Side-chain swaps in a minibinder against a HicB-like antitoxin domain protein

The target was a HicB-like antitoxin of toxin-antitoxin system domain-containing protein from unclassified Candidatus Omnitrophota.

Target sequence: MDEIHMITVQVQLMKEGDTVIVNCPSLDLCGYGKTADEAKKDFDVAFKIFAKETTGHGTFEQALEELGWKKIQVRNRPRWKAGIELLGEVEKVQLSVPV

Starting binder sequence: SININIIVDFDPKKKTVVVRQNDKESKPLKVKEGESVEVEARFGEYTVTVAVYLVNGRIYAVARAKRPGELDRIFPLKITPDGHRAEKRIRLPQ

In silico complex, binder last:
Amino acid sequence: MDEIHMITVQVQLMKEGDTVIVNCPSLDLCGYGKTADEAKKDFDVAFKIFAKETTGHGTFEQALEELGWKKIQVRNRPRWKAGIELLGEVEKVQLSVPV
Amino acid sequence: SININIIVDFDPKKKTVVVRQNDKESKPLKVKEGESVEVEARFGEYTVTVAVYLVNGRIYAVARAKRPGELDRIFPLKITPDGHRAEKRIRLPQ
């Protein structure tokens, strides 16, 4: 049977040294690898574990709600909307250091 | 609120995990590739279970907080780059 629902998440790609990080603020999850593809695969494993646990306990939707997600209708289809959305480009801010 | 700081440490040489929930620490538990282990602790009316999975030499974990009469609250833990530590701070309503 079912069905499954697809959710779409926004991620940030970042680097720390030689490590690529896929950060997903809406799920509070990350993935790591030497390339973006590897980091995305690691993130997918992390999500699959979370999804397995929540669906196995019948609480996936509640877990998304705890993370701030809301279920909405878009063009007569149910969709999940994240509680944290990434905005535009990276901003640079100049900060003064006290003397 | 009840605040719980959860830390899971994986020793890749011994293939063991230790789970800490605030000041409550598990014994080292052996974990095999593709399998999971669970560690339980009690906080007020909640029983909090940390489930730890080992996949491709890396750990992944969730915390499940159970209180009678409520659906379980499940929180994903954030792993570190080497996959040998997972952590999360959770806040449970009273």

All structures and outcomes below were computed predictions, and none was confirmed by experiment.

Variant 1. With lysine in place of Arg64, on binder strand 5, predicted recognition of the target was about the same as for the starting design. Both side chains formed a salt bridge with target Glu53 and lay against target His57, suggesting that either positive group could serve. The starting design remained the current lead.

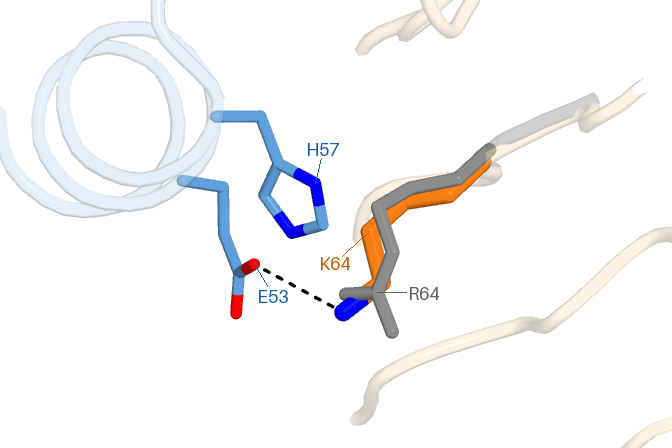
Lysine in place of Arg64 near target Glu53 and His57, with the old side chain gray, the new one orange and target residues blue. These views use one predicted model apiece and draw its polar contacts as dashes; the discussion ignores those that don't recur across predictions.

Variant 2. In this binder, serine in place of Tyr53, on strand 4, scarcely altered predicted binding and was not kept. The tyrosine had rested against target Ile49, Lys52 and Glu53 and hydrogen-bonded to the last, whereas serine only grazed Ile49. New packing elsewhere, including binder Val62 on target Ile49 and binder Ile74 on target Phe50, may have compensated.

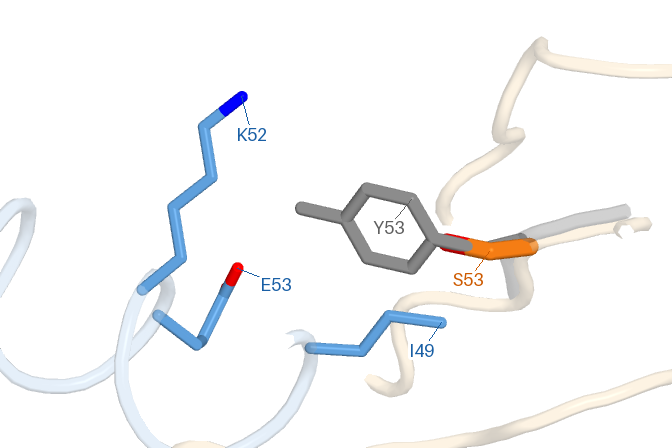
Serine in place of Tyr53, with target Ile49, Lys52 and Glu53.

Variant 3. Versus the current lead, a design with glycine in place of Arg64, arginine in place of loop residue Lys78 and glutamine in place of Lys88 on strand 7 was predicted to bind worse. Glycine gave up the contacts with target Glu53 and His57. Arg78 kept the salt bridge to target Asp28 and traded packing on target Cys30 for a hydrogen bond to target Asn23, while position 88 went from a salt bridge to a hydrogen bond with Asp28. The lost Glu53 pairing was a plausible but unisolated cause, and all three swaps were dropped.

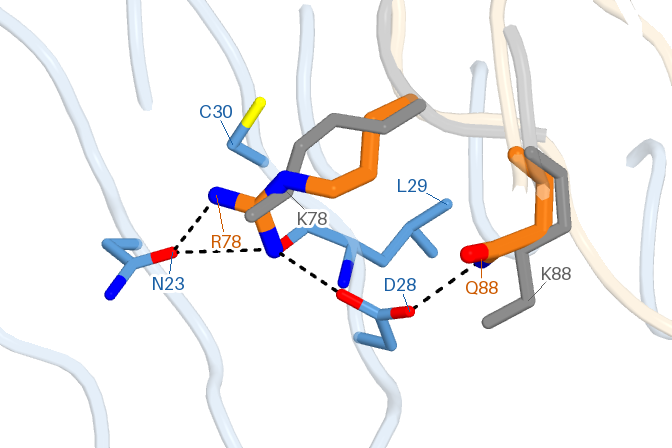
Arginine in place of Lys78 and glutamine in place of Lys88, with target Asn23, Asp28 and Cys30.

Variant 4. Isoleucine in place of Val62, on strand 5, appeared neutral in the prediction and was not retained. The larger side chain kept valine's contacts with target Phe50 and Glu53 and also reached Ile49 on the same helix, without evident benefit.

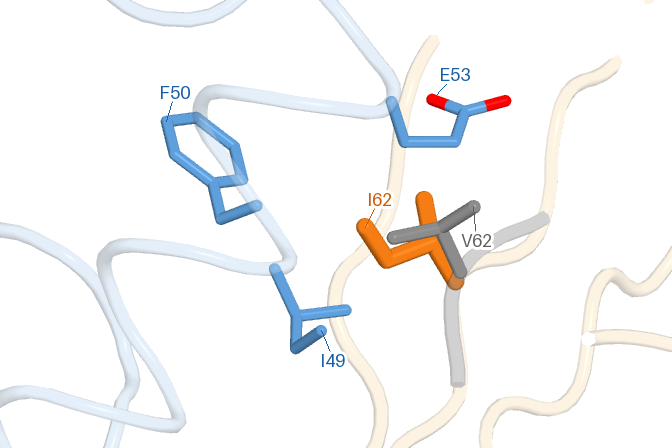
Isoleucine in place of Val62, with target Ile49, Phe50 and Glu53.

Variant 5. With leucine in place of Tyr53, predicted recognition deteriorated sharply, and the swap was rejected. The binder could not be placed reliably on the target, so the fate of the contacts with target Ile49, Lys52 and Glu53 was unknown. Because serine had been tolerated, loss of the ring alone could not explain the result.

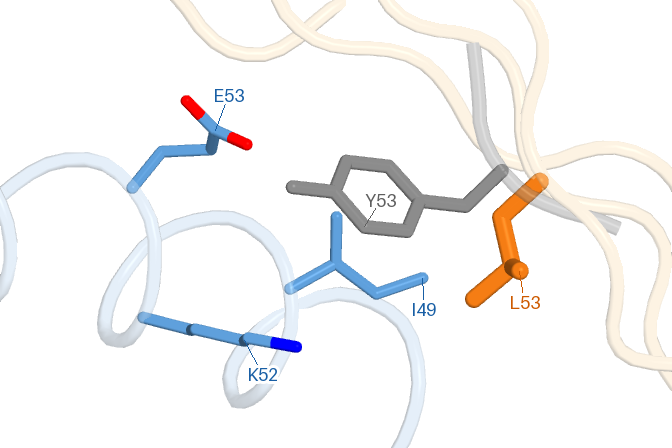
Leucine in place of Tyr53, with target Ile49, Lys52 and Glu53.

Variant 6. Valine in place of Ile74, on strand 6, left modelled binding essentially unchanged and was not kept. The shorter side chain still met target Thr54 but no longer reached target His57, suggesting that this second contact was dispensable.

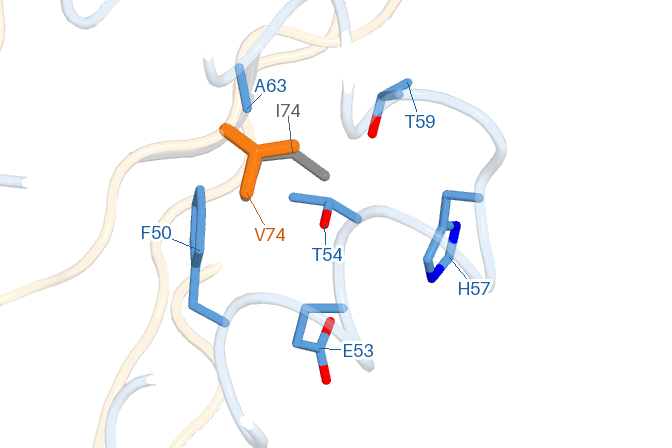
Valine in place of Ile74, with target residues including Thr54 and His57.

Variant 7. Compared with the current lead, a design with alanine in place of loop residue Asp72 was predicted to bind better. Aspartate had only brushed target His57, Thr59 and Gln62, and alanine brushed the last two, so direct contacts did not explain the gain. Nearby, binder Leu71 gained packing on target Thr59, and binder Ile74 on target Glu53. Shedding a negative charge may also have suited a target face bearing Glu53 and Glu66. This variant became the current lead.

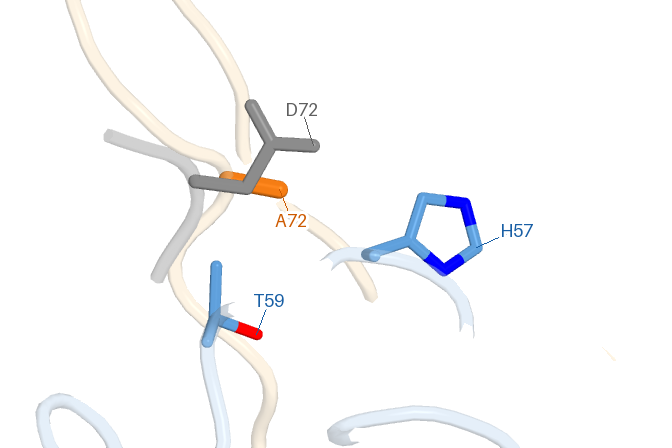
Alanine in place of Asp72, with target His57 and Thr59.

Variant 8. Phenylalanine in place of Lys88 appeared to boost predicted binding and was carried forward alongside Ala72. The lysine's salt bridge to target Asp28 was lost, and the ring made only glancing contact there. Binder Lys78, however, gained a hydrogen bond to the Asp28 backbone. One lysine may have been enough for this aspartate, although the ring's own contribution was unclear.

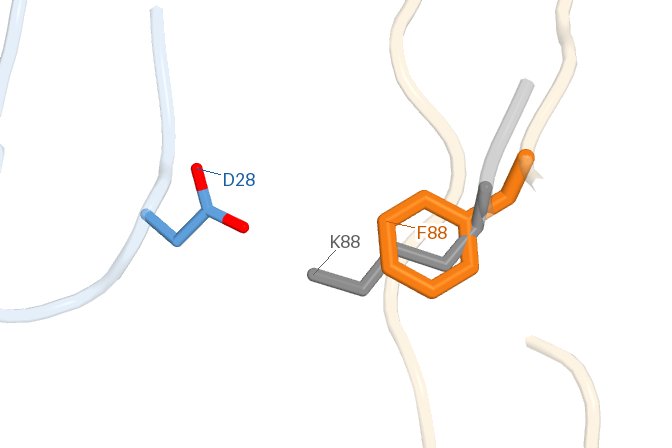
Phenylalanine in place of Lys88, with target Asp28.

Variant 9. With glutamine in place of loop residue Ile79, predicted recognition continued about as before. Isoleucine had made a backbone hydrogen bond to target Tyr32. Glutamine lay against that residue and hydrogen-bonded to target Asp42 and the backbone of target Cys30. Packing lost elsewhere, including binder Tyr53 on target Lys52, may have offset these bonds. The current lead was unchanged.

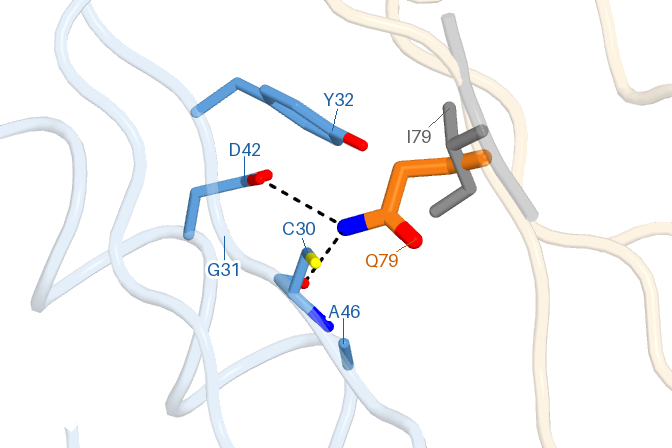
Glutamine in place of Ile79, with target Cys30, Tyr32 and Asp42.

Variant 10. Together, serine in place of Asp9, glutamine in place of Ile79 and serine in place of Thr80 improved predicted binding, and all three entered the current lead. Gln79 made the same contacts as in variant 9. Position 9, on strand 1, had no lasting target contact with either residue, and loop position 80 only skimmed target Tyr32 before and after. Since glutamine alone had been neutral, one or both serines probably contributed, though the contacts did not show how.

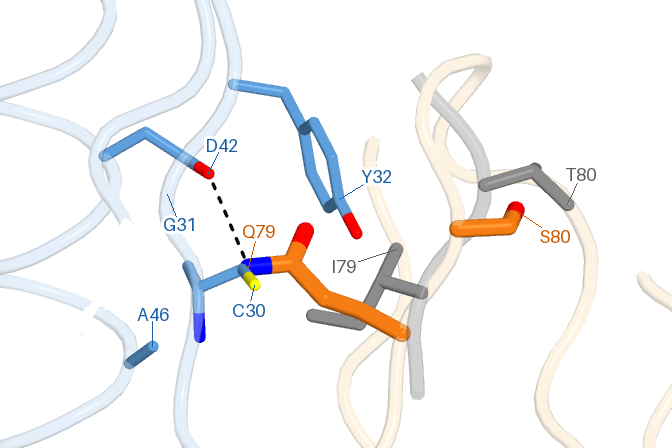
Glutamine in place of Ile79 and serine in place of Thr80, with target Cys30, Tyr32 and Asp42.

Variant 11. Versus the current lead, a design with isoleucine in place of Tyr60, on strand 5, was predicted to bind far worse and was discarded. Isoleucine still covered target Val45, Ala46 and Ile49 but lost both the hydrogen bond and the packing with target Asp42. The backbone hydrogen bond from binder Ala72 to target Gln62 also disappeared. Tyrosine probably suited this helix because its ring covered the nonpolar patch while its hydroxyl reached the adjacent acid.

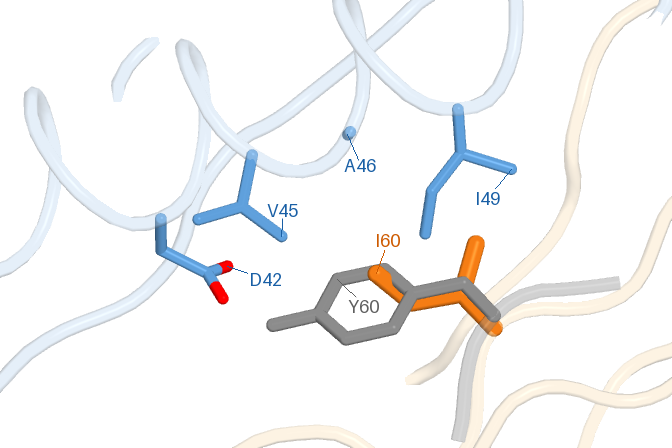
Isoleucine in place of Tyr60, with target Asp42, Val45, Ala46 and Ile49.

Variant 12. Histidine in place of Arg73, on strand 6, appeared neutral for computed binding and was not adopted. The salt bridge to target Glu66 became a hydrogen bond while the packing persisted, suggesting that a polar partner sufficed without a full charge.

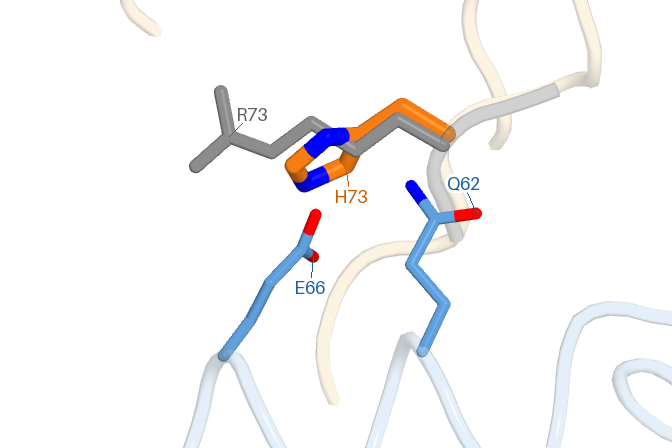
Histidine in place of Arg73, with target Gln62 and Glu66.

Variant 13. With glutamate in place of Arg64, predicted recognition deteriorated greatly, and the current lead stood. Glutamate preserved the hydrogen bond and packing with target His57 but lost the salt bridge to target Glu53. Given that lysine had been tolerated, the likely cause was the change from attraction to repulsion beside Glu53.

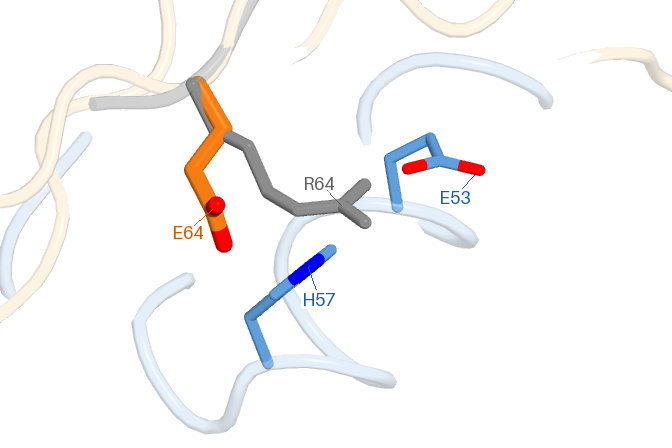
Glutamate in place of Arg64, with target Glu53 and His57.

Variant 14. In combination, tyrosine in place of Ile74, isoleucine in place of Gln79 and tyrosine in place of loop residue Pro81 severely reduced predicted binding, and none was kept. Tyr74 left target His57, stayed on Thr54 and reached target Phe50, Thr59 and Ala63. Ile79 lost the hydrogen bonds to target Cys30 and Asp42, and position 81 moved from target Tyr32 to target Thr19 and Lys34. The bulky rings may have disturbed the fit, but no single swap could be blamed.

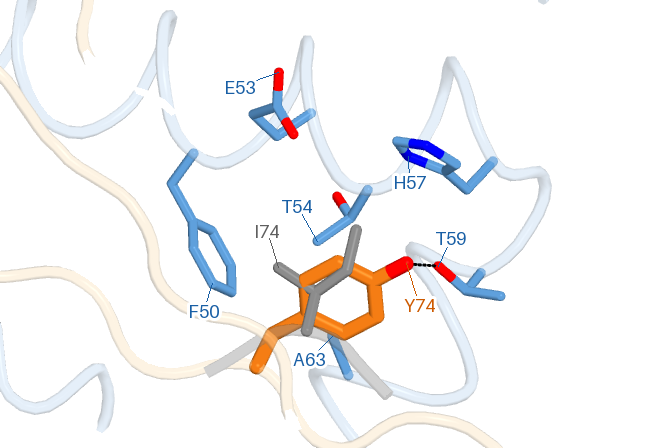
Tyrosine in place of Ile74, with target Phe50, Thr54, His57, Thr59 and Ala63.

Variant 15. Relative to the current lead, a design with histidine in place of Arg58 on strand 5, isoleucine in place of Tyr60 and histidine in place of Gln79 was predicted to bind far worse and was set aside. The binder shifted on the target. Position 58 exchanged its salt bridge with target Asp42 for a hydrogen bond, positions 60 and 79 lost their bonds to that residue, and His79 merely grazed target Asp28. Ile60 had been very damaging alone, so the cost of the histidines remained uncertain.

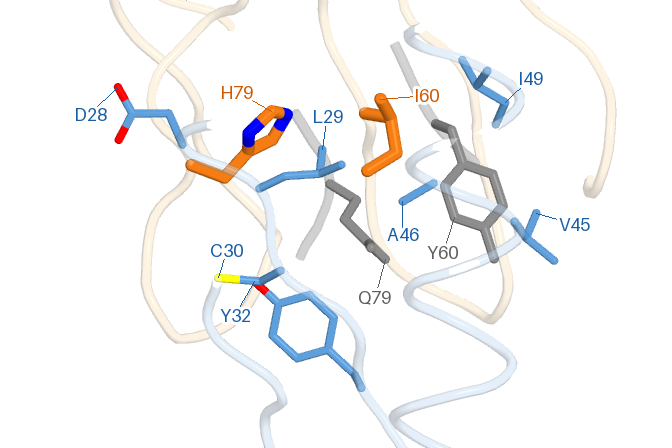
Isoleucine in place of Tyr60 and histidine in place of Gln79, with target Asp28, Cys30, Tyr32, Ala46 and Ile49.

Variant 16. Leucine in place of Val55, on strand 4, appeared to make little difference to predicted binding and was not retained. Its contact moved from target Val45 to target Ile49, one helical turn along, apparently an even exchange of nonpolar surface.

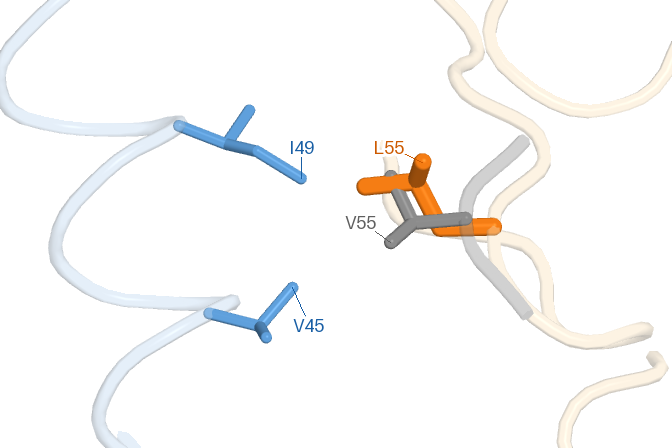
Leucine in place of Val55, with target Val45 and Ile49.

Variant 17. With valine in place of Ala51 on strand 4, isoleucine in place of Arg58 and methionine in place of loop residue Leu77, predicted recognition fell steeply, and the variant was rejected. Val51 made fuller contact with target Glu53, but Ile58 lost the salt bridge to target Asp42. Leucine had nestled among target Leu29, Ala46, Ile49 and Phe50, whereas methionine touched that region only lightly. Either loss could have mattered, and their effects were not separated.

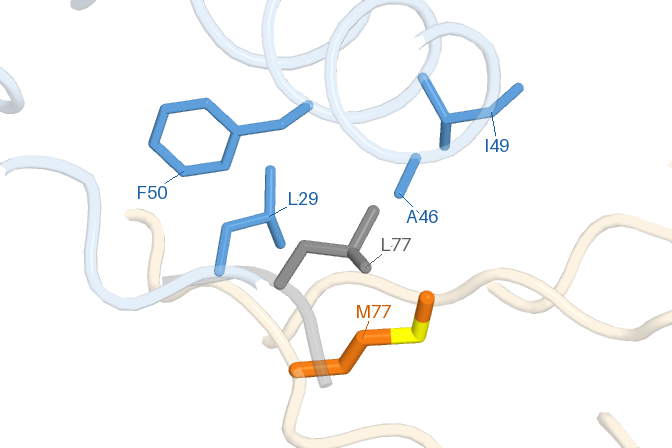
Methionine in place of Leu77, with target Leu29, Ala46, Ile49 and Phe50.

Variant 18. In this binder, methionine in place of Arg58, valine in place of Tyr60 and aspartate in place of Ala72 greatly reduced predicted binding and were not kept. No dependable model of the complex emerged, so new contacts could not be assigned. The swaps removed two partners of target Asp42 and reversed the favorable change of variant 7, any of which might have contributed.

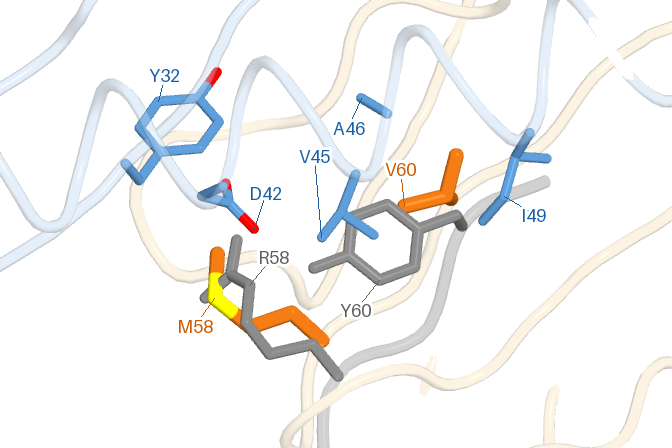
Valine in place of Tyr60 and methionine in place of Arg58, with target Tyr32, Asp42, Val45, Ala46 and Ile49.

The best design overall was variant 10, which differed from the start by Ser9, Ala72, Gln79, Ser80 and Phe88. It was predicted to bind far better than the starting design, and its interface was modelled with confidence.

Final binder sequence: SININIIVSFDPKKKTVVVRQNDKESKPLKVKEGESVEVEARFGEYTVTVAVYLVNGRIYAVARAKRPGELARIFPLKQSPDGHRAEFRIRLPQ

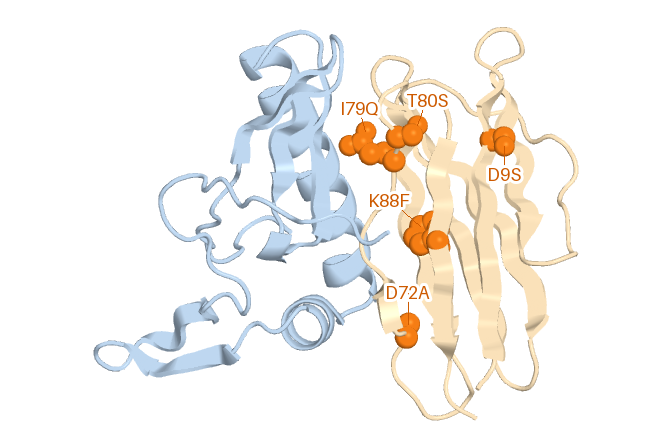
The final complex, with the target pale blue, the binder pale orange and side chains that differ from the start as orange spheres.

The predictions favored a binder that covered the target's nonpolar patch and paired with the acids on either side. The clearest preferences were tyrosine at binder position 60, spanning target Asp42, Val45, Ala46 and Ile49, and arginine or lysine at 64, facing target Glu53. Binder Arg58, paired with Asp42, and binder Leu77, seated among target Leu29, Ala46, Ile49 and Phe50, also seemed worth preserving, although they were changed only alongside other residues. Binder Lys78 supplied the salt bridge to target Asp28.

At the binder's margins, the predictions favored alanine over aspartate at 72, phenylalanine over lysine at 88, and glutamine at 79 when accompanied by serines at 9 and 80. They tolerated modest aliphatic changes at 55, 62 and 74, histidine at 73 and serine at 53. They disfavored leucine at 53, a negative charge at 64, and an aliphatic side chain at 60 that kept the nonpolar contacts but could not reach target Asp42.